Interviewer: The target is the bacterial co-chaperonin GroES.

Target sequence: MKSLTEIQPLFDNVLIKPLNAEQKTTSGIVLPDSAKEKPQQGEVMAVGPGGTDEKGKQISMVLKVGDIVLYKKWGGNEIKVGNEEWIILEQKDIMAKVRK

Starting minibinder sequence: SKRKKDLLIVNRFYLSQQKKNLREAKGDEKYFKKLLKKIEKKLKKAKSKKKKKKLKAQKKEGKEYYILQKAKIRVARGRIKEYKERIRRVLAS

In silico complex, binder last:
Amino acid sequence: MKSLTEIQPLFDNVLIKPLNAEQKTTSGIVLPDSAKEKPQQGEVMAVGPGGTDEKGKQISMVLKVGDIVLYKKWGGNEIKVGNEEWIILEQKDIMAKVRK
Amino acid sequence: SKRKKDLLIVNRFYLSQQKKNLREAKGDEKYFKKLLKKIEKKLKKAKSKKKKKKLKAQKKEGKEYYILQKAKIRVARGRIKEYKERIRRVLAS
């Protein structure tokens, strides 16, 4: 398995590479960079081992590297990987797998 | 312990990211508030139907982004509170 081993998610966290969506306004207003729409779809690049959360709840991982997923809007925590911005978030913020 | 250390690392990272998100959303809220004021001023001066239609579309889209920033602020504040509480629990354990 080839992966970026520099970033190994802990517990139930998942590293996601966003699939870029074209950001356009329909009316022509100018958007600040931070307000540009962020994708809610991405590829799983690394998966944490699961385990016990801070309340003692056991969590098993159901996501795998390569899965294409939908995740909650505004739920991600951005990490810069090279010239790209990837997202790390908890598995519970993944809503669905979208591709087989 | 290693587990305690790792929990602190994860939750402190999430806290830092949500503080950044809050700052950005607050700035964007102000940006769109000012944008909407400018659009409204232009609408009062506009005389052609074509110009009014364009400005009304800009106002509608700008208002959607403004409301979105207020929602982002609310979410970020709630998450900051949650991560701070998680950190406190870990440190007290």

Designer: All structures and binding effects discussed here are model predictions, and none is an experimental finding.

Interviewer: What does D6K do, in the binder's first helix?

Designer: The calculation rates it about level with the starting design. The binder's Asp6 rests against Leu10 and Phe11 in a target loop, and lysine does the same, although the binder's Phe13 loses touch with the target's Asn77. Since reversing the charge matters so little, this contact probably depends on the carbon portion of the side chain. The starting sequence remains the working design.

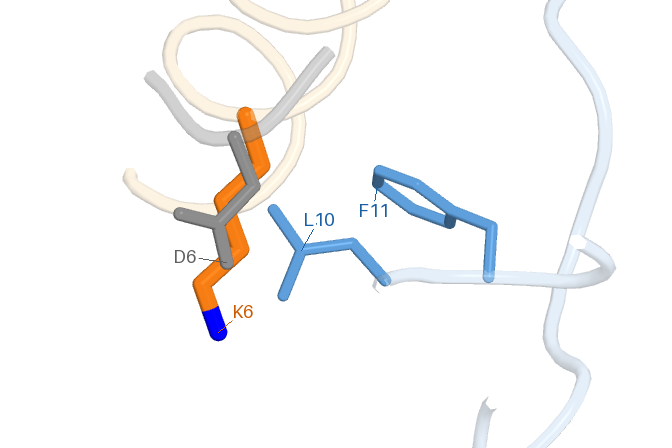
D6K beside the target's Leu10 and Phe11, with the old side chain in gray, the new one in orange and target residues in blue. These views use one predicted model apiece and draw its polar contacts as dashes; the text follows the consensus of the predictions, so the two can differ.

Interviewer: And R79Y, in the second helix?

Designer: There is no clear predicted gain or loss. The binder's Arg79 donates a hydrogen bond to the backbone of the target's Gly75, whereas tyrosine simply lies against that glycine. The ring's packing may make up for the missing bond, or neither may count for much. Arg79 stays.

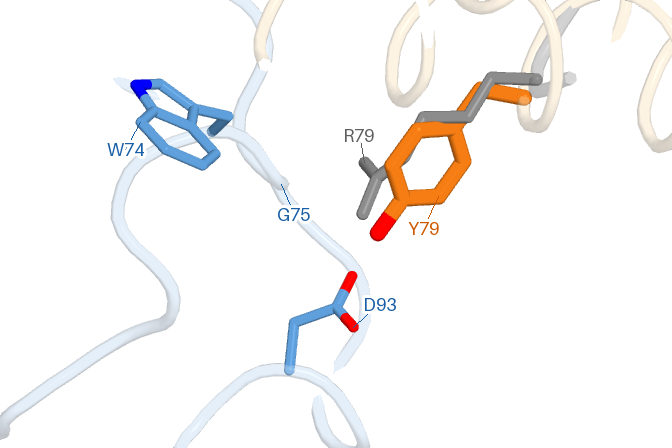
R79Y with the target's Trp74, Gly75 and Asp93.

Interviewer: How does Y14L fare, back in the first helix?

Designer: It is disfavored by the calculation. The binder's Tyr14 hydrogen-bonds to the target's Asn13 and fits against Asn13, Asn77 and Glu90, all on strands. Tyrosine suits such a polar patch, offering a broad ring with a hydroxyl at its tip. Leucine is shorter and has no polar group, which plausibly explains the loss, but the variant has no reliable modelled placement in which to check that. The working design keeps Tyr14.

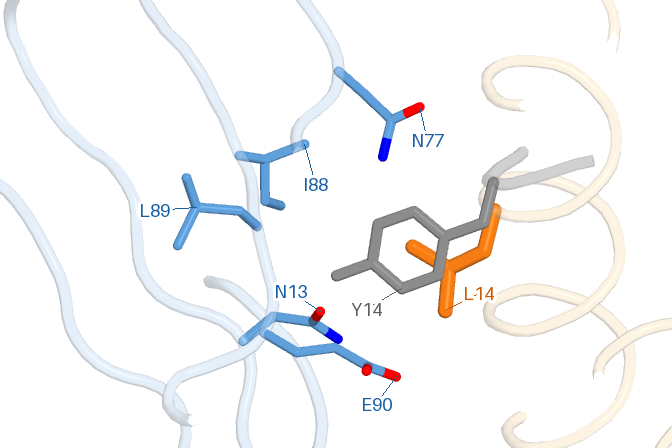
Y14L with the target's Asn13, Asn77, Ile88, Leu89 and Glu90.

Interviewer: What happens when E61D and V75F are made together?

Designer: The pair brings a predicted gain and becomes the working design. Both sit in the second helix. The binder's Glu61 lies along the target loop at Thr25, Ser27 and Ile29, hydrogen-bonding to Ser27 and the Thr26 backbone. The shorter aspartate gives up Thr25 and Thr26, but still touches Ile29 and bonds to both the side chain and backbone of Ser27.

At binder position 75, valine touches the target's Trp74, and phenylalanine extends that contact to Gly75. Elsewhere, the binder's Asp28 shifts its packing from the target's Ser34 and Ala35 to Pro32, losing its bond to the Ala35 backbone. An aromatic ring is a natural partner for tryptophan and the exposed backbone of glycine, but neither change appears alone, so the credit cannot be divided.

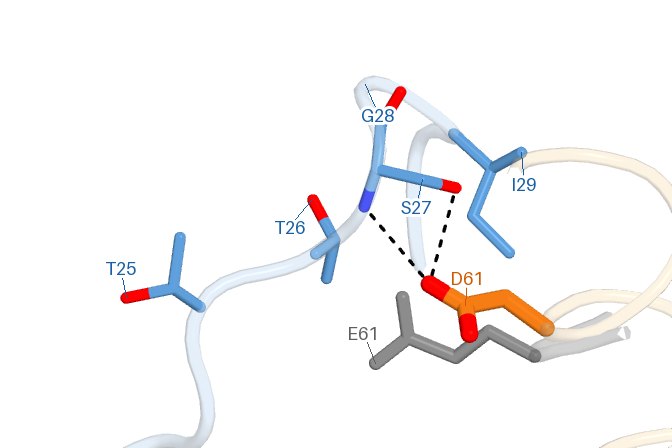
E61D with the target loop from Thr25 to Ile29.

Interviewer: What about K72F, in that same helix?

Designer: That comes out as a predicted loss, so the binder keeps Lys72. Lysine and phenylalanine both lie against the target's Trp74. Farther off, the binder's Asp28 parts from the target's Pro32, and its Arg89 from the target's Lys55, while its Arg79 moves away from the like charge of the target's own Lys72. These shifts offer no clear explanation. The position may prefer a flexible chain with a charged tip to a rigid ring.

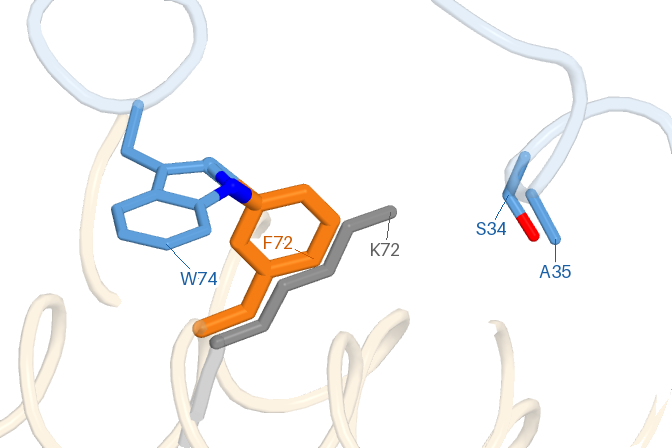
K72F with the target's Ser34, Ala35 and Trp74.

Interviewer: Where does Q18K, in the first helix, leave things?

Designer: The calculation favors it, and Lys18 joins the working design. The binder's Gln18 only grazes the target's Trp74. Lysine reaches the backbone of Trp74 and Gly76, hydrogen-bonding there and to Asn77. Backbone carbonyl oxygens are good acceptors for its charged amino group, and glycine leaves them accessible. As this is the only change, the gain belongs to it, most likely through those new bonds.

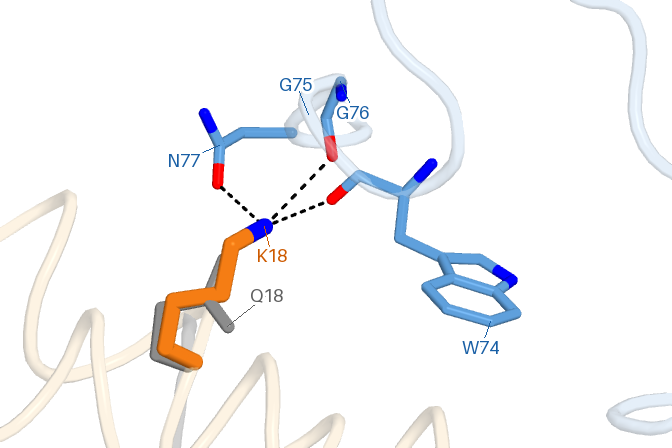
Q18K with the target's Trp74, Gly75, Gly76 and Asn77.

Interviewer: What is the effect of R3N, near the binder's amino terminus?

Designer: The prediction hardly moves. The binder's Arg3 touches the target's Thr52 and hydrogen-bonds to the Asp53 backbone, while the shorter asparagine settles against Phe11 instead. New contacts appear elsewhere: the binder's Leu7 meets the target's Asp53, and the binder's Val90 and Arg86 engage the target's Glu54, the arginine through a salt bridge. These may offset what is lost. The change is not carried forward.

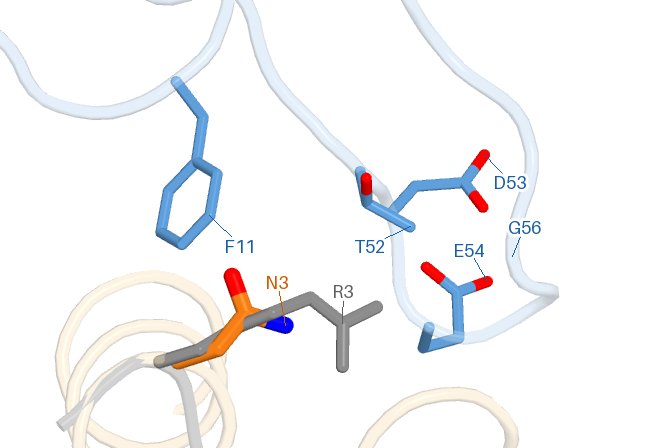
R3N with the target's Phe11, Thr52, Asp53, Glu54 and Gly56.

Interviewer: How do K5R, Q17N and K72R do as a group?

Designer: Together they are favored by the calculation, and all three enter the working design. Binder position 5, in the first helix, has no lasting target contact as either lysine or arginine. Farther along that helix, Asn17 keeps the contact Gln17 has with the target's Asn77 and adds a hydrogen bond to Glu78, so the shorter amide seems well placed for that strand. In the current working design, the binder's Lys72 bonds to the target's Ser34 backbone as well as lying on Trp74, and arginine preserves both roles.

Around them, the binder's Asp28 regains its packing with the target's Ser34, the backbone of its Gln58 bonds to the target's Ser27, and its Phe75 reaches the target's Lys72. The binder's Lys18 lets go of the target's Trp74 backbone. The bond to Glu78 is an appealing explanation, but no variant separates the three changes.

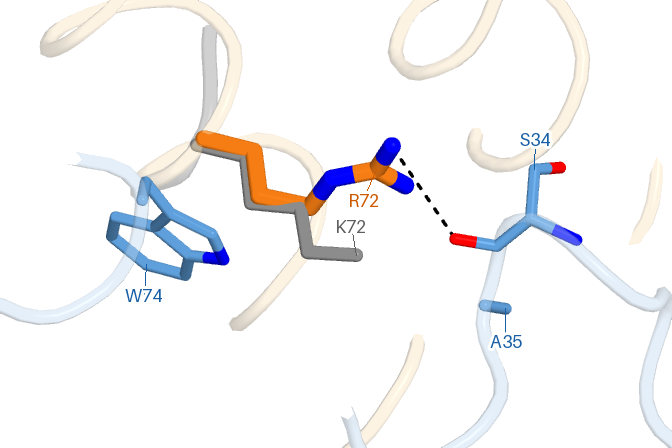
K72R with the target's Ser34, Ala35 and Trp74.

Interviewer: What comes of A46T, in the loop between the binder's helices?

Designer: It is essentially neutral in the calculation. Neither alanine nor threonine makes a stable contact with the target, so the added hydroxyl and bulk have no evident partner there. Ala46 is retained.

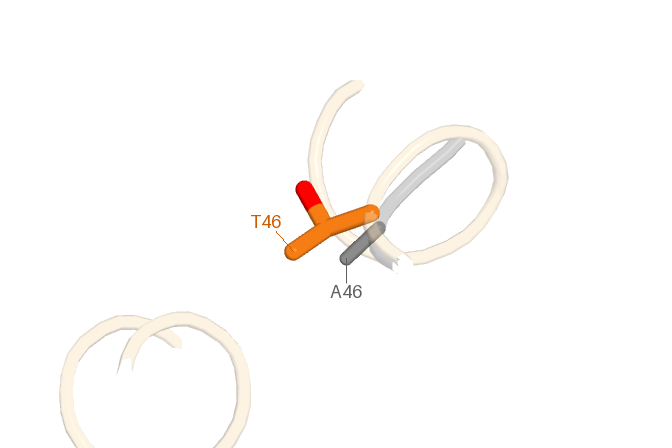
A46T, with no target residue near enough to be drawn.

Interviewer: And K38R, late in the first helix?

Designer: Predicted binding stays about where it is. One long, positive side chain replaces another, and neither holds on to the target. The binder's distant Arg3 loses a contact with the target's Phe11, without apparent cost. The working design continues with Lys38.

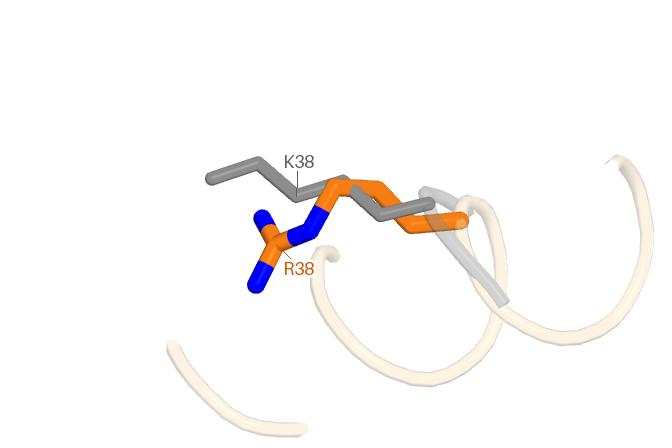
K38R, with no target residue in drawing range.

Interviewer: What does K49G do, early in the second helix?

Designer: The calculation shows no real preference, and Lys49 stays. Neither residue engages the target at this binder position. Glycine generally makes a helix less stable, but no such penalty is apparent in this outcome.

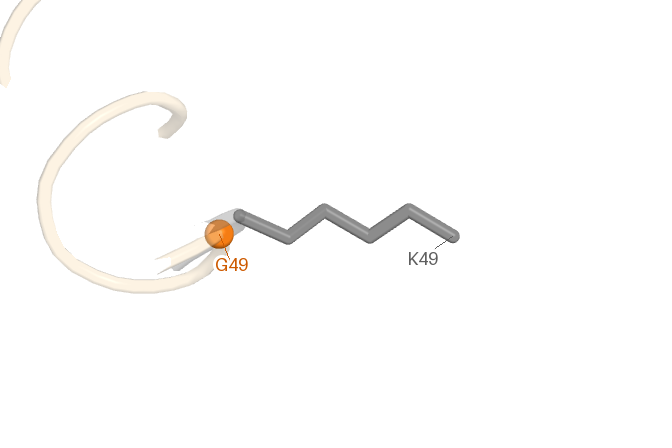
K49G, with no target residue close enough to show.

Interviewer: What about combining Y31W, A71V and R72M?

Designer: The result is a large predicted loss, and none of them is kept. In the working design, Tyr31 of the first helix hydrogen-bonds to the target's Val30 backbone and nestles against Val30 and Pro32. In the second helix, Ala71 and Arg72 both touch the target's Trp74, and Arg72 also bonds to the Ser34 backbone.

The variant cannot be placed on the target with confidence, so its contacts are unknown. Tryptophan is bulkier and lacks tyrosine's hydroxyl, valine is branched and less suited to a helix than alanine, and methionine cannot donate arginine's hydrogen bond. Any of these could contribute, and none can be singled out.

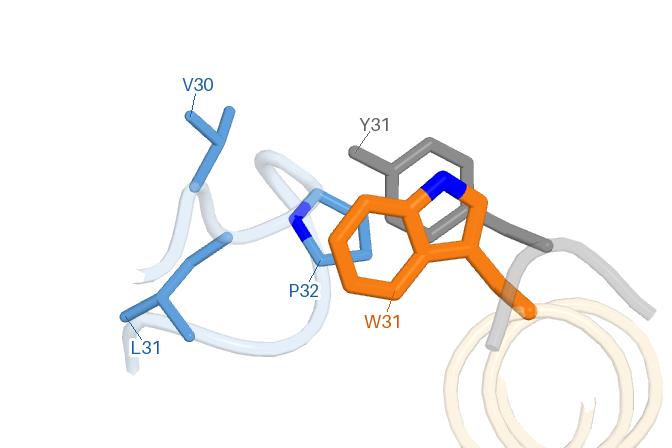
Y31W with the target's Val30, Leu31 and Pro32.

Interviewer: How does L68Q compare, in the second helix?

Designer: It is roughly even with the working design in the calculation. The binder's Leu68 leans on the target's Trp74 and so does glutamine, while the binder's Asp28 loses its packing with the target's Ser34. This side of the tryptophan apparently accepts a polar neighbor of similar size. Leu68 remains.

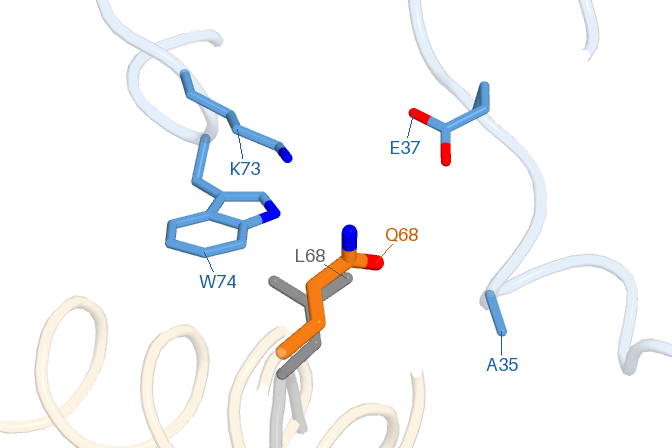
L68Q with the target's Ala35, Glu37, Lys73 and Trp74.

Interviewer: And if L68Q is paired with A71M?

Designer: Again, neither a gain nor a loss is predicted. The binder's Met71 touches the target's Trp74 as alanine does, but Gln68 now only brushes Glu37, Lys73 and Trp74. The binder's Asp28 loses its packing and its Arg72 the backbone bond at the target's Ser34, and its Phe75 leaves the target's Lys72. Methionine's larger surface may compensate, though the contacts do not establish that. Neither change is adopted.

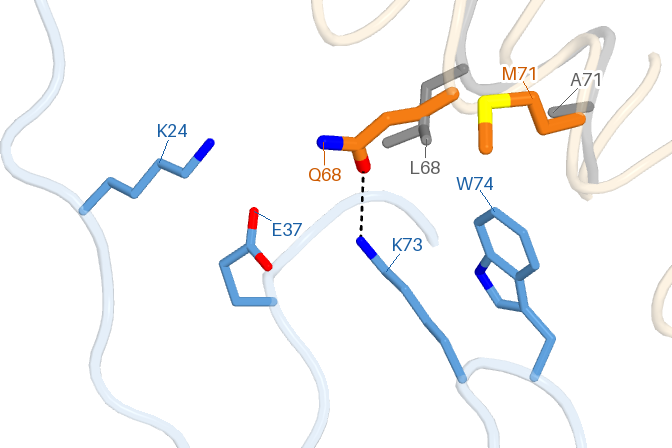
L68Q and A71M with the target's Lys24, Glu37, Lys73 and Trp74.

Interviewer: What follows from E82N, farther along that helix?

Designer: It makes little difference to the prediction. The binder's Glu82 has only a glancing contact with the target's Lys92, and asparagine has no persistent contact, so those opposite charges probably contribute little. The binder's Phe75 also separates from the target's Lys72, and its Arg89 loses a salt bridge to the target's Glu54, with no evident penalty. Glu82 stays in place.

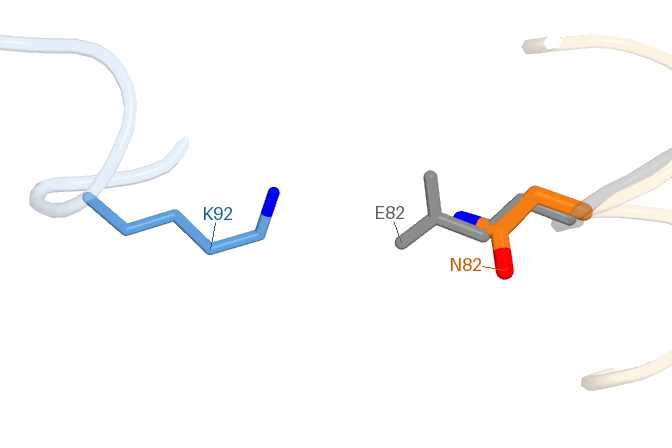
E82N with the target's Lys92.

Interviewer: What do K2E and K52I do together?

Designer: They leave the predicted binding much the same and are not taken up. Binder position 2 in the first helix reverses its charge, and position 52 in the second becomes hydrophobic. Neither is in steady contact with the target before or after, which likely explains the indifference.

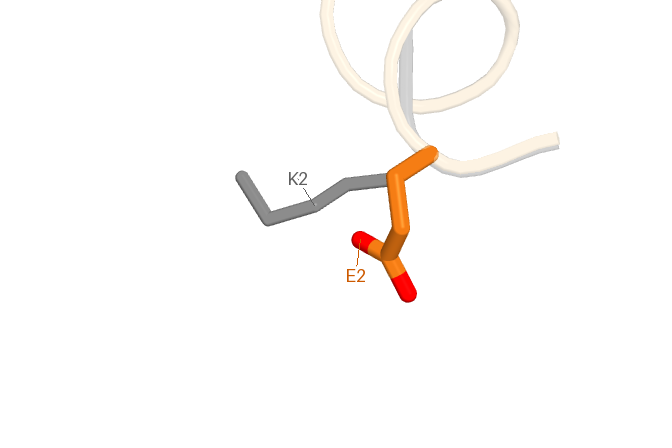
K2E, with no target residue near enough to appear.

Interviewer: Which design comes out best overall?

Designer: The one carrying K5R, Q17N, Q18K, E61D, K72R and V75F. It is strongly favored over the starting design by the calculation, and its interface is modelled with confidence.

Final sequence: SKRKRDLLIVNRFYLSNKKKNLREAKGDEKYFKKLLKKIEKKLKKAKSKKKKKKLKAQKKDGKEYYILQKARIRFARGRIKEYKERIRRVLAS

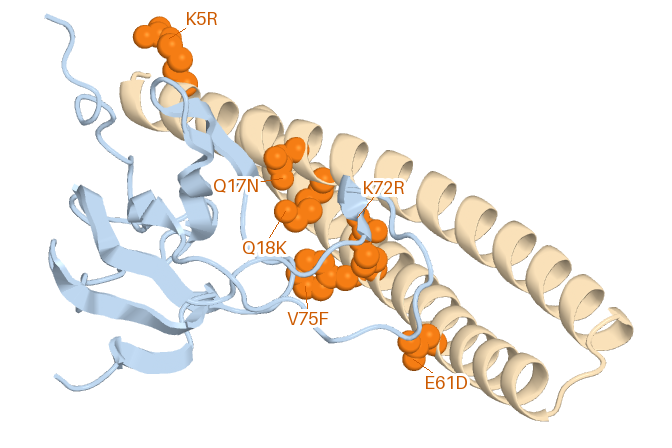
The whole final complex, with the target in pale blue, the binder in pale orange and side chains that differ from the start as orange spheres.

Interviewer: So what does this target want from a binder?

Designer: The predictions favor packing combined with well-placed hydrogen bonds. Along the target's stretch from Asn13 to Glu90 where those residues meet Gly76, Asn77 and Glu78, they favor tyrosine at binder position 14 and lysine at 18, the two choices best supported by single changes, with Phe13 and the short amide of Asn17 alongside. Around the target's Trp74, the best design has an aromatic ring at 75 and a long, positive hydrogen-bond donor at 72, while 68 and 71 show some tolerance.

The target's segment from Ser27 to Ala35 is held in the model by the binder's polar Asp28, Gln58 and Asp61 and its aromatic or hydrophobic Tyr31, Phe32, Leu35 and Tyr65. The binder's Leu7 and Val10 cover the target's Phe11, and its Arg79, Arg86 and Arg89 pair with the target's Asp93, Glu90 and Glu54, respectively. Most of these are not varied individually, so their importance is inferred from the structure.

The predictions argue against leucine at binder position 14, phenylalanine at 72, and the combination of Y31W, A71V and R72M. They show little return from changes confined to positions that do not reach the target.